Designing an antibody Fv against the ribonuclease P protein

This site on the ribonuclease P protein component from Heliobacteriaceae mixes flexible, positively charged lysines and arginines with tyrosines and aliphatic residues, spread over helices, strands and loops. A binder has to fit that uneven surface while compensating any polar group it pulls away from water.

Target sequence: MLARHYRLRRNEDFQKVYKRGKSYGGQYVVLYRLQPRLPDIPSCRRFGFSVSSKVGKANVRNRVKRMLREICRRHGLRADDGSDIILIARSKIKGIPFRQVEQDVIKLFKRAKLGPGG

Starting Fv: VH: QVQLVESGGGVVRPGRSLRLSCAASGFDSDDYEMNWVRQAPGKGLEWVAYILTLVGLKYYRDSVKGRFTISRDDSKNTLYLQMNSLRTEDTAVYYCARGGGFTYSDSDPISGMDVWGLGTTVTVSS VL: DIVMTQSPLSLSVTPGEPASISCRSSQSLLYGNREPFLDWYLQKPGHSPQLLIYLVSKRLSGVPDRFSGSGSGTEYTLKISRVEAEDVGVYYCMQDTGFPYTFGQGTKLEIK

Predicted starting complex, target first:
């Protein structure tokens, strides 16, 4: 379970990331990254999750969010660089196994310089 | 071929409504920031509205907030601008423009408005 | 709102000569260490606008290399190293750092 202090929750914070962050497109997931205004000050990463309405009804969307949270727990807590990160599930994610989505996100982390060894 | 085609312009009296359409082809507009930009006769360019459908994000210039609504129909790959309570100062050519998109790539995406339609003319006069 | 101010508003250029257009923003377009969201557009007579340059200096595919962009902070420049007849039109800078997106007033380029 991704701990609460690693979660981006406020709508204002999401809008700031969408407005000023860099985006990286994967096969099933889109990643936004916003680096902190003062990058020399260490702080923990925060993760937000958004699932397109085209993915399905609320129960399907909540399953997808839980999957993305677990992927971030496994692979996203490498450094406290203060980045705000949003993962957005595309409609193509529907019915895709955890491991395939996981590989997609790992590639996004590499492209966004968030993963091990970049 | 990547293309945007606007329609729905016309001549209307102040206070009336129009709905502009922008049909996208050659790409899925759900994956792109989409914009309306207008140009009054003999004047410069003015941004009007923005949508990023993937996350439900919409923005408007202040002078049209509460009167204009941007939306998208996924089944038709078509962007709309519903224009209510039209004023003479809304008279312009209205362009649909594609902004930055989500493509699978190792490089940063293009961030500017790289595809434009031909425009549709709205005239608001009494 | 970020005000974008272009100068000059009009240019008359002999073919083959260089041209330079300035764009000043009312506040810095810098955010952290990323390139500013500053674009340049050309609107040829009777046509829709077309993107030339994005992220200050990146040419869109198909744009001739005689076009170059530069700048930082509040000051940005579009240069045409050798103006050709097809370059006639109105040039706009635009910031998309934040909403509302704002254009400069336009610079009309004409051939002498």
């Amino acid at each position: 379970m991704l701990a609460r202090h690693y979660r981006l929750r406020r709508n204002e914070d999401f809008q700031k990331v969408y407005k000023r962050g860099k985006s990286y497109g994967g096969q099933y997931v889109v990643l936004y990254r916003l680096q902190p205004r003062l990058p020399d000050i260490p702080s923990c990463r925060r993760f937000g999750f958004s699932v397109s309405s085209k993915v399905g009804k609320a129960n399907v969307r909540n399953r997808v969010k839980r999957m993305l949270r677990e992927i971030c727990r496994r692979h996203g807590l490498r450094a406290d660089d203060g980045s705000d990160i949003i993962l957005i599930a595309r409609s193509k994610i529907k019915g895709i196994p955890f491991r395939q989505v996981e590989q997609d996100v790992i590639k996004l982390f590499k492209r966004a310089k968030l993963g091990p060894g970049g | 071929q990547v293309q945007l085609v606007e329609s729905g312009g016309g001549v209307v009296r102040p206070g009336r409504s129009l709905r502009l359409s922008c049909a996208a082809s050659g790409f899925d507009s759900d994956d792109y920031e989409m914009n309306w930009v207008r140009q009054a006769p003999g004047k410069g360019l003015e941004w009007v509205a923005y949508i990023l459908t993937l996350v439900g994000l919409k923005y408007y210039r202040d002078s049209v907030k509460g009167r204009f609504t941007i939306s998208r129909d996924d089944s038709k790959n078509t962007l709309y601008l519903q224009m209510n309570s039209l004023r003479t100062e809304d008279t312009a050519v209205y362009y649909c423009a594609r902004g930055g998109g989500f493509t699978y790539s190792d490089s940063d995406p293009i961030s500017g408005m790289d595809v434009w339609g031909l425009g549709t003319t709205v005239t608001v006069s009494s | 709102d970020i005000v974008m101010t272009q100068s000059p508003l009009s240019l008359s250029v002999t073919p083959g000569e260089p041209a330079s257009i300035s764009c000043r923003s009312s506040q810095s377009l810098l955010y952290g260490n990323r390139e500013p969201f500053l674009d340049w557009y050309l609107q040829k007579p009777g046509h829709s606008p077309q993107l030339l340059i994005y992220l200050v200096s990146k040419r869109l595919s198909g744009v001739p290399d005689r076009f170059s962009g530069s700048g930082s902070g509040t000051e940005y420049t579009l240069k045409i190293s050798r103006v050709e007849a097809e370059d006639v039109g109105v040039y706009y800078c635009m910031q998309d750092t934040g909403f509302p997106y704002t254009f400069g007033q336009g610079t009309k380029l004409e051939i002498k």

Every structure and binding outcome here is a prediction from a modeled interface, and none is measured. Binder residues carry H: or L: for the heavy or light chain, and unprefixed residues belong to the target. Numbering is sequential along each chain. Each variant is compared with the parent sequence, the best so far, and its substitutions are kept only if it comes out ahead.

The first variant makes H:F102V and H:S111Y in CDR-H3. The starting design has no reliable placement on the target, so the old residues have no assignable contacts. Predicted affinity rises, and both substitutions are kept. H:Val102 rests on Gly25 and Val30, while H:Tyr111 lies against Lys22 and hydrogen-bonds to the Ser23 backbone. Compact valine may fit the strand surface better than phenylalanine, though the new tyrosine could also account for the gain.

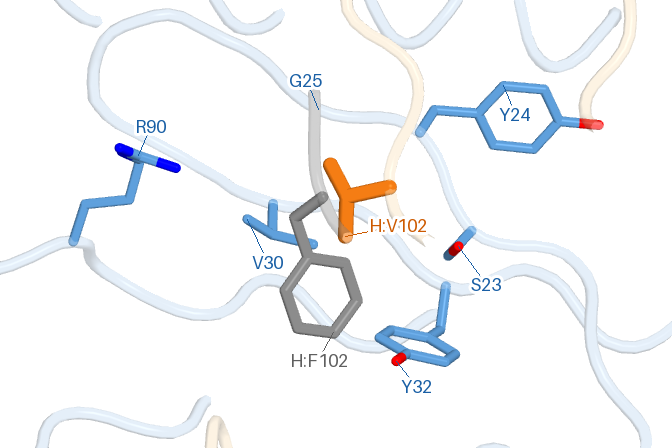
H:F102V near Tyr24, Gly25 and Val30, with the old side chain gray, the new one orange and target residues blue. Throughout, dashed lines are the polar contacts of just the one model drawn; the text goes by what most predictions agree on, which may be fewer bonds.

Next come H:G101Y and L:Y31R. The H:Gly101 backbone hydrogen-bonds to Ser23, and L:Tyr31 in CDR-L1 lies against Arg20, Leu34 and Arg37. The variant is predicted to bind far more weakly, and no dependable complex emerges. An arginine placed between target arginines probably meets repulsion, and tyrosine may crowd the close approach that glycine allows.

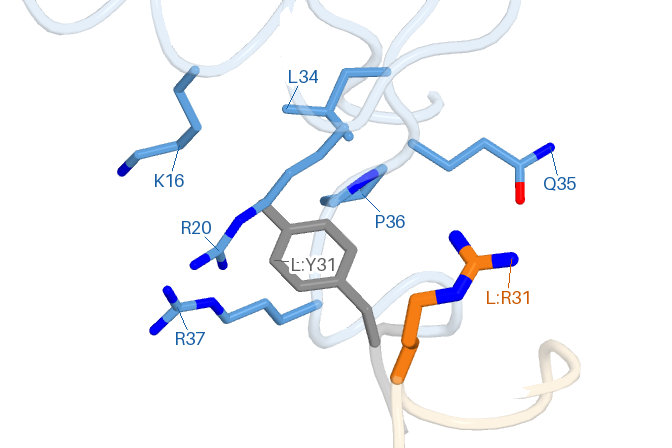
L:Y31R with target Arg20, Leu34 and Arg37.

H:V102F restores phenylalanine where valine contacts Gly25 and Val30, and L:T97S trims a CDR-L3 threonine that grazes Arg20. Predicted affinity falls sharply. The binder again lacks a well-defined placement, which suggests that the ring is too bulky here, although the serine's effect cannot be separated.

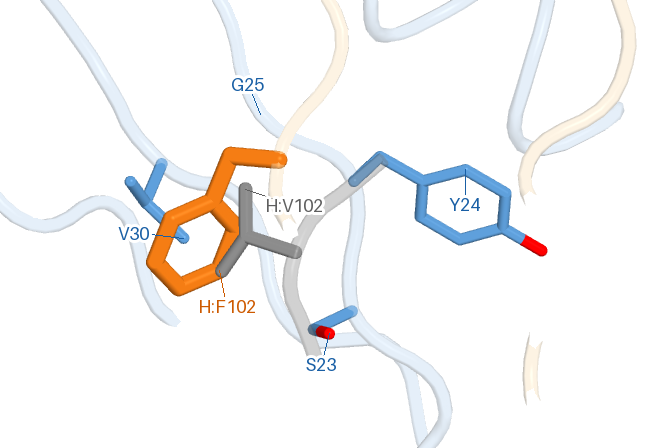
H:V102F with target Ser23, Tyr24, Gly25 and Val30.

L:G32Y replaces a glycine at the fringe of Pro36, Arg37 and Pro39, and L:F99D replaces a phenylalanine resting on Lys19. Predicted binding is essentially unchanged, so the parent sequence stays. L:Tyr32 lies on Arg37, but L:Tyr31 gives up that contact, and L:Asp99 forms a salt bridge with Lys19. Each substitution appears to trade one interaction for another.

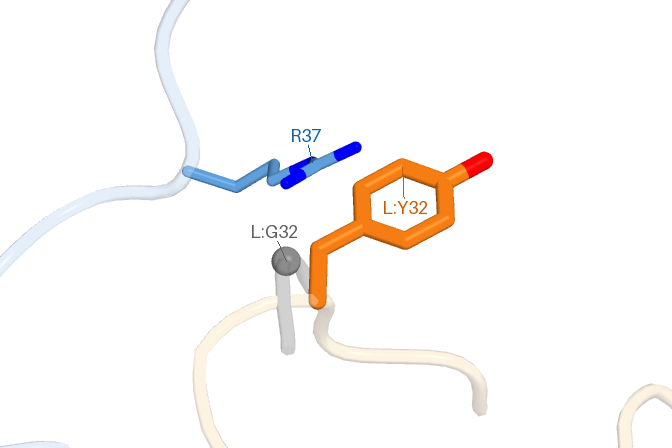
L:G32Y beside target Arg37, with the old binder superimposed on the new pose.

H:L57A shortens a CDR-H2 leucine that sits on Gln15 and Tyr18, while L:N33H changes an asparagine that contacts Pro39. This variant comes out behind in the prediction. Its position on the target is too uncertain to read contacts from, but lost nonpolar coverage of the target helix is a plausible cost.

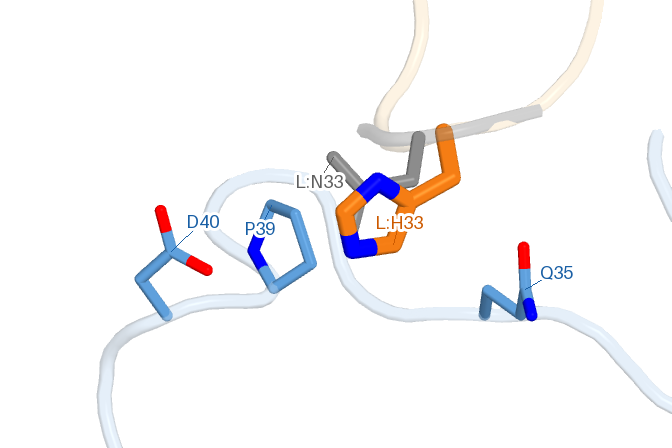
L:N33H with target Gln35, Pro39 and Asp40.

H:V102Q puts an amide in place of the valine on Gly25 and Val30. It comes with L:F37D, at a ring that brushes Lys19, Arg20 and Gly21. The result is expected to be a much weaker binder and has no trustworthy bound structure. Glutamine may suit the nonpolar patch poorly, and the phenylalanine may support neighboring loops more than its light contacts suggest.

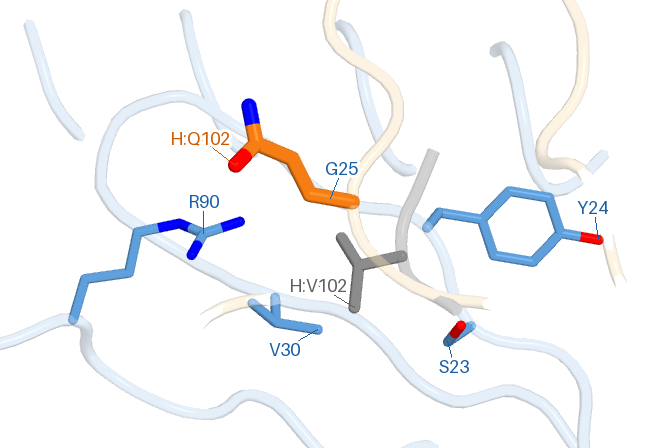
H:V102Q with target Tyr24, Gly25 and Val30.

The next pair is H:G100K and H:Y104F. H:Gly100 has no persistent target contact, while H:Tyr104 lies on Gly25, Gly26 and Arg90 and hydrogen-bonds to Arg90. Predicted affinity rises sharply, making this the parent sequence. H:Lys100 hydrogen-bonds to the backbone of Lys19 and Gly21, and H:Phe104 retains only Gly25. Elsewhere H:Thr103 bonds to the Ser23 backbone, L:Arg34 bonds to the Gln35 backbone, and L:Phe37 replaces L:Phe99 against Lys19. Lysine probably suits this basic target because it reaches carbonyls exposed at a helix end, although its contribution is not isolated.

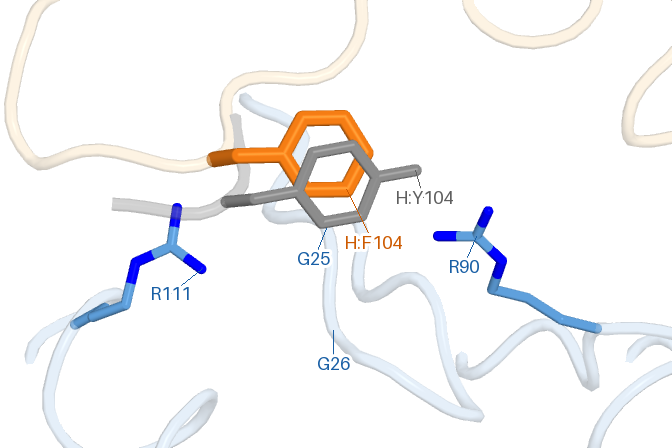
H:Y104F with target Gly25, Gly26, Arg90 and Arg111.

H:V102E puts an acid where valine now contacts Tyr24 and Val30, and H:F104Y returns the hydroxyl to the ring on Gly25. The variant is predicted to bind more weakly. H:Glu102 gains a salt bridge with Arg111 and a hydrogen bond to the Gly25 backbone, but H:Tyr104 has no lasting contact. The backbone hydrogen bonds from H:Thr103 to Gly25 and from H:Ser105 to Arg111 disappear. The charge pair apparently fails to repay the lost packing and backbone pairing.

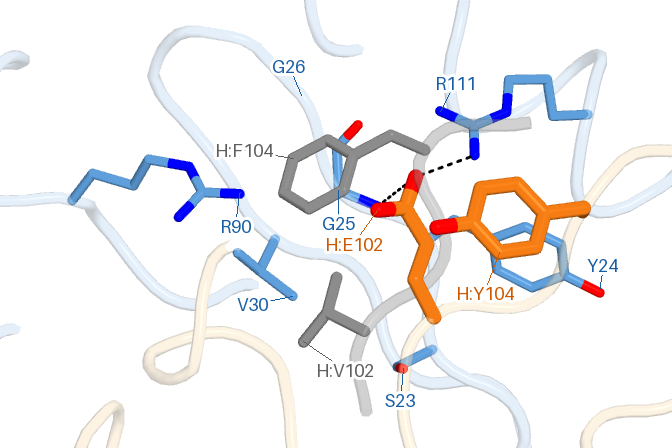
H:V102E and H:F104Y with target Tyr24, Gly25, Val30 and Arg111.

H:L57G removes the side chain resting on Tyr18, and L:T97I changes a residue whose backbone bonds to Arg20. The pair is predicted to be very harmful. L:Ile97 keeps that bond, whereas H:Gly57 loses touch with the target and nearby H:Tyr59 loses its hydrogen bond to Gln15. Although H:Leu52 now meets Tyr18, the missing leucine and a looser CDR-H2 seem the likelier cause.

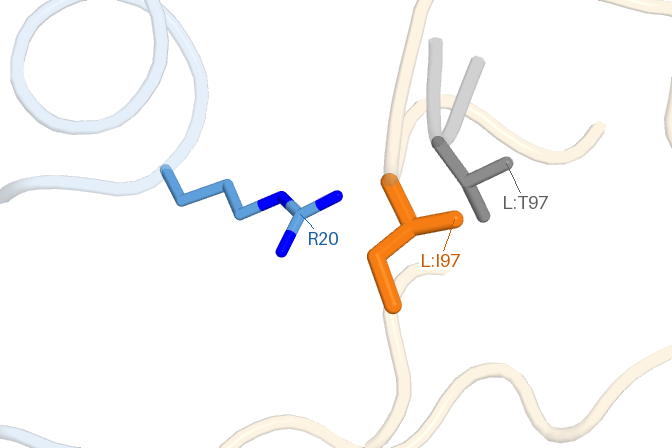
L:T97I beside target Arg20.

L:Y31K replaces the ring lying on Arg20 and Arg37, and L:Y101F takes the hydroxyl from a tyrosine that both rests on and hydrogen-bonds to Lys19. The variant comes out far behind in the prediction. L:Lys31 only skims Arg20, and L:Phe101 only skims Lys19. Charge repulsion at the first position and the missing hydrogen bond at the second may both contribute.

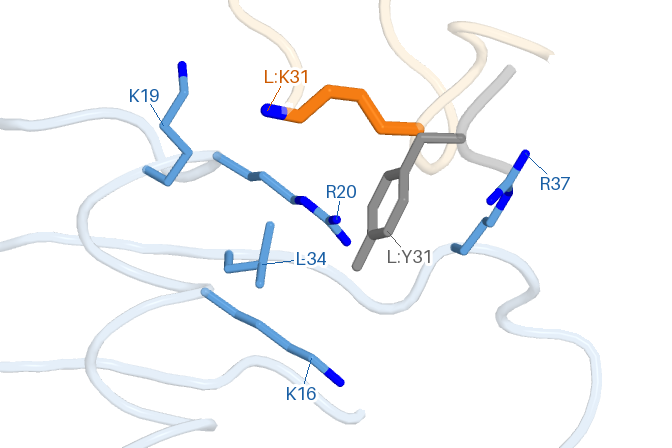
L:Y31K with target Lys19, Arg20, Leu34 and Arg37.

L:R34S removes the arginine that bonds to the Gln35 backbone, and L:T97Q lengthens the residue whose backbone bonds to Arg20. The pair is predicted to be harmless but brings no gain and is not kept. L:Ser34 grazes Arg20, and L:Gln97 hydrogen-bonds to it. H:Glu33 takes over the Lys19 salt bridge from L:Asp96, while H:Leu57 leaves Tyr18. Gains and losses seem to cancel.

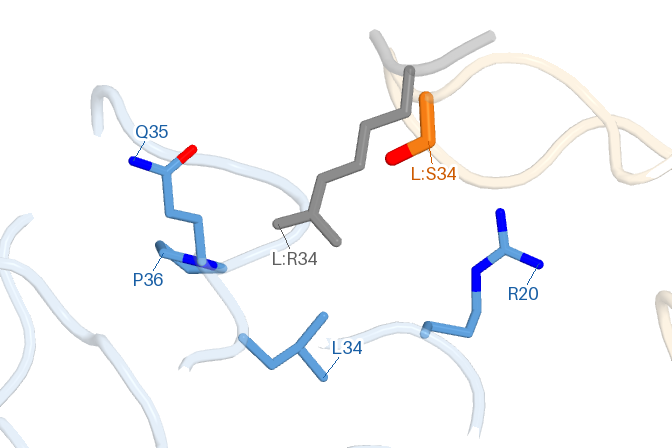
L:R34S with target Arg20, Leu34, Gln35 and Pro36.

L:R34L again replaces the partner of the Gln35 backbone, this time with L:Y101A, which removes the tyrosine holding Lys19. Predicted affinity falls steeply. L:Leu34 rests on Gln35, but L:Ala101 makes no stable contact, and Lys19 also loses L:Phe37 and its hydrogen bond to the L:Asp96 backbone. The tyrosine may help organize the whole cluster around this lysine.

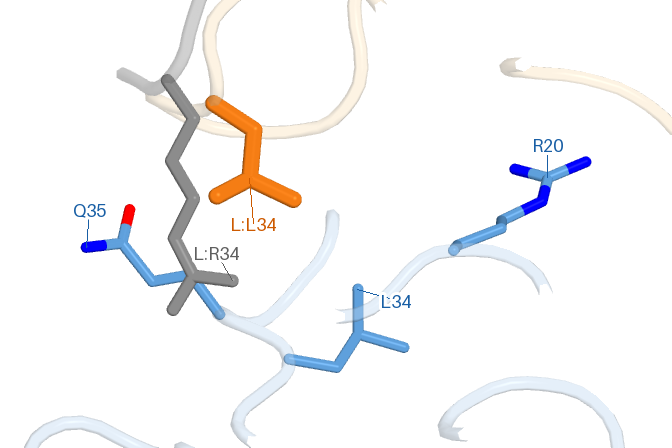
L:R34L with target Arg20, Leu34 and Gln35, the old binder superimposed on the new pose.

H:V102L enlarges the valine on Tyr24 and Val30, and L:R34D reverses the charge of the residue bonded to Gln35. This variant is expected to be a weaker binder. H:Leu102 keeps only Val30, L:Asp34 scarcely reaches Arg20, and H:Lys100 loses its bonds to the Lys19 and Gly21 backbone. Even a modestly larger side chain may displace CDR-H3, though the aspartate could share the blame.

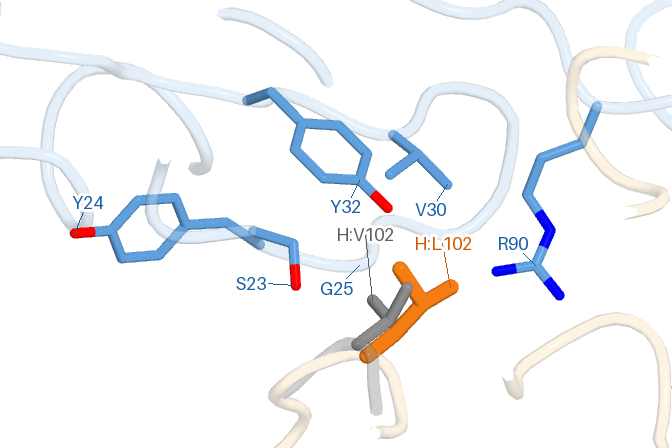
H:V102L with target Tyr24, Gly25, Val30 and Tyr32.

H:Y111S removes a ring that now only brushes Lys22. L:D96N neutralizes an aspartate that holds Lys19 through a salt bridge and a backbone hydrogen bond. Together they are predicted to be harmful. H:Ser111 has no consistent contact, and L:Asn96 retains only the backbone bond. The lost charge pair is the simplest explanation, although the ring may matter too.

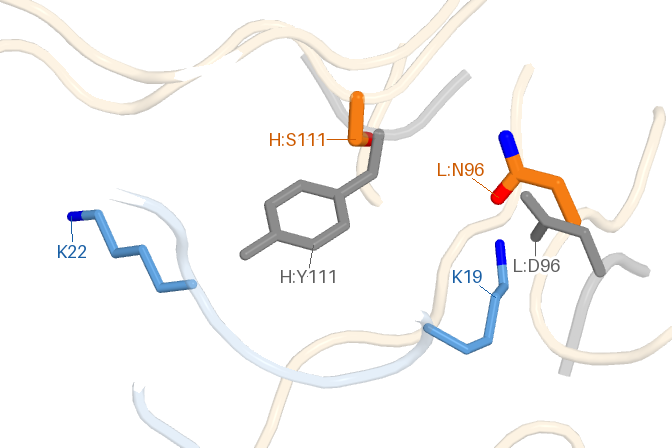
L:D96N and H:Y111S with target Lys19 and Lys22.

H:Y59G and L:Y31G turn two tyrosines into glycine, the first hydrogen-bonded to Gln15 and the second lying on Arg20 and Arg37. The variant is predicted to bind much more weakly. H:Gly59 makes no lasting contact and L:Gly31 hardly reaches Arg37, while H:Lys100 loses Gly21 and L:Phe37 loses Lys19. Removing the rings probably costs both direct contact and loop rigidity.

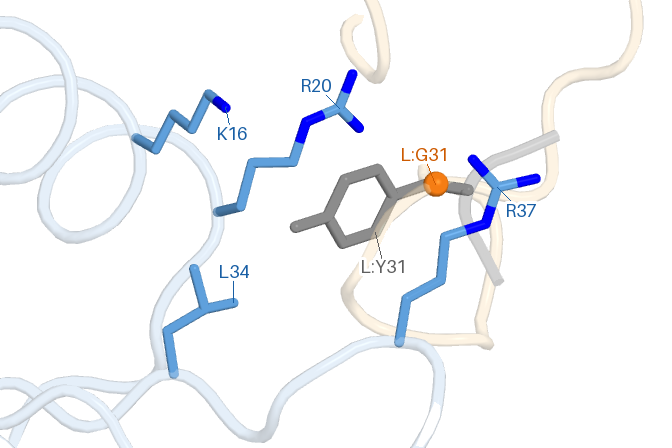
L:Y31G with target Arg20, Leu34 and Arg37.

H:D30E in CDR-H1 and H:P109Q in CDR-H3 change residues with no persistent target contact. The variant comes out ahead in the prediction and becomes the parent sequence. H:Glu30 only grazes Arg90, but H:Gln109 lies on Lys22 and hydrogen-bonds to the backbone and side chain of Ser23. The backbones of H:Gly101 and H:Thr103 also gain bonds to Ser23, and H:Lys100 reaches the Tyr18 backbone, while L:Arg34 and L:Thr97 lose their hydrogen bonds. The contacts point to glutamine, which offers donors that proline lacks, but neither substitution is tested alone.

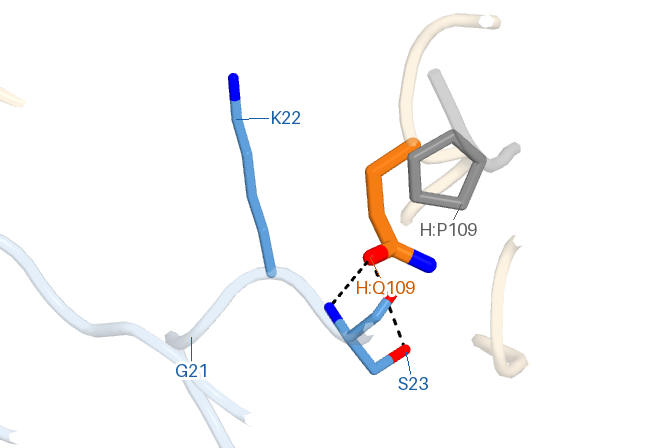
H:P109Q with target Gly21, Lys22 and Ser23.

H:Y59W replaces the tyrosine bonded to Gln15, and L:R34K changes an arginine now in faint contact with Leu34 and Gln35. Predicted affinity holds about level, and the parent sequence stays. H:Trp59 brushes Gln15, and L:Lys34 brushes Gln35 and Pro36. The Gln15 hydrogen bond seems dispensable when a large aromatic side chain remains.

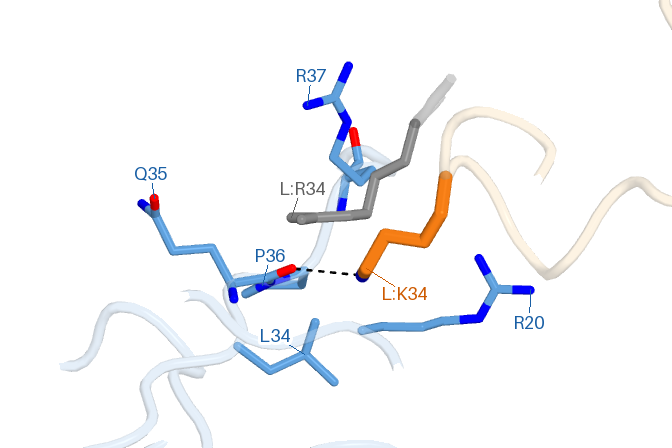
L:R34K with target Leu34, Gln35 and Pro36.

The best design overall carries H:D30E, H:G100K, H:F102V, H:Y104F, H:P109Q and H:S111Y, with the light chain unchanged. It is predicted to bind far more tightly than the start, and its interface is modeled with confidence.

Final Fv: VH: QVQLVESGGGVVRPGRSLRLSCAASGFDSEDYEMNWVRQAPGKGLEWVAYILTLVGLKYYRDSVKGRFTISRDDSKNTLYLQMNSLRTEDTAVYYCARGKGVTFSDSDQIYGMDVWGLGTTVTVSS VL: DIVMTQSPLSLSVTPGEPASISCRSSQSLLYGNREPFLDWYLQKPGHSPQLLIYLVSKRLSGVPDRFSGSGSGTEYTLKISRVEAEDVGVYYCMQDTGFPYTFGQGTKLEIK

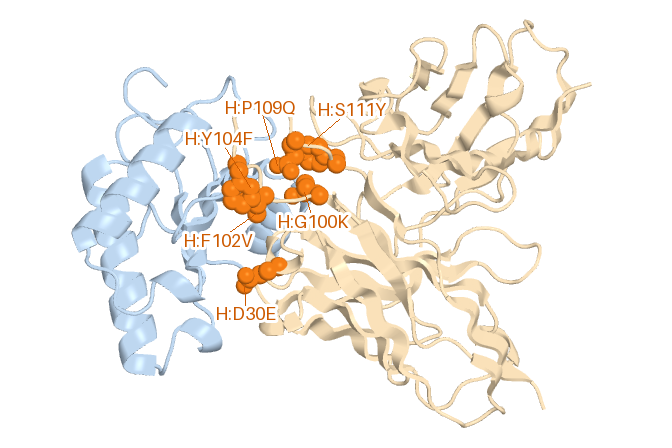
The whole final complex, with the target pale blue, the binder pale orange and side chains that differ from the start as orange spheres.

The predictions favor a CDR-H3 that pairs with the target strand from Lys22 to Gly25. The backbones of H:Gly101 and H:Thr103 and the polar H:Gln109 supply hydrogen bonds, while H:Phe104 covers Gly25. Compact, nonpolar H:Val102 fits against Tyr24 and Val30. H:Lys100 and H:Tyr111 offer long-reaching donors to the backbone at the end of the neighboring helix.

Around that core, the models favor an acid and aromatic rings at Lys19, supplied by L:Asp96, L:Tyr101 and L:Phe37, and the ring of L:Tyr31 against Arg20 and Arg37. Aliphatic H:Leu54, H:Val55 and H:Leu57 together cover Tyr18, Val30 and Ile88, and H:59 accepts either tyrosine or tryptophan. H:Asp31 and H:Asp74 pair with Arg90 and Lys54, though neither is varied.

Because substitutions come in pairs, lessons about single positions remain inferences. With that limit, the predictions argue against larger or polar residues at H:102, bulk at H:101, positive charge at L:31, truncation of H:Leu57 or the interface tyrosines, and loss of the acid or hydroxyl that holds Lys19. Adding acids simply because the target is basic brings no consistent predicted gain, and the favored designs preserve close fit and hydrogen bonds to the target backbone.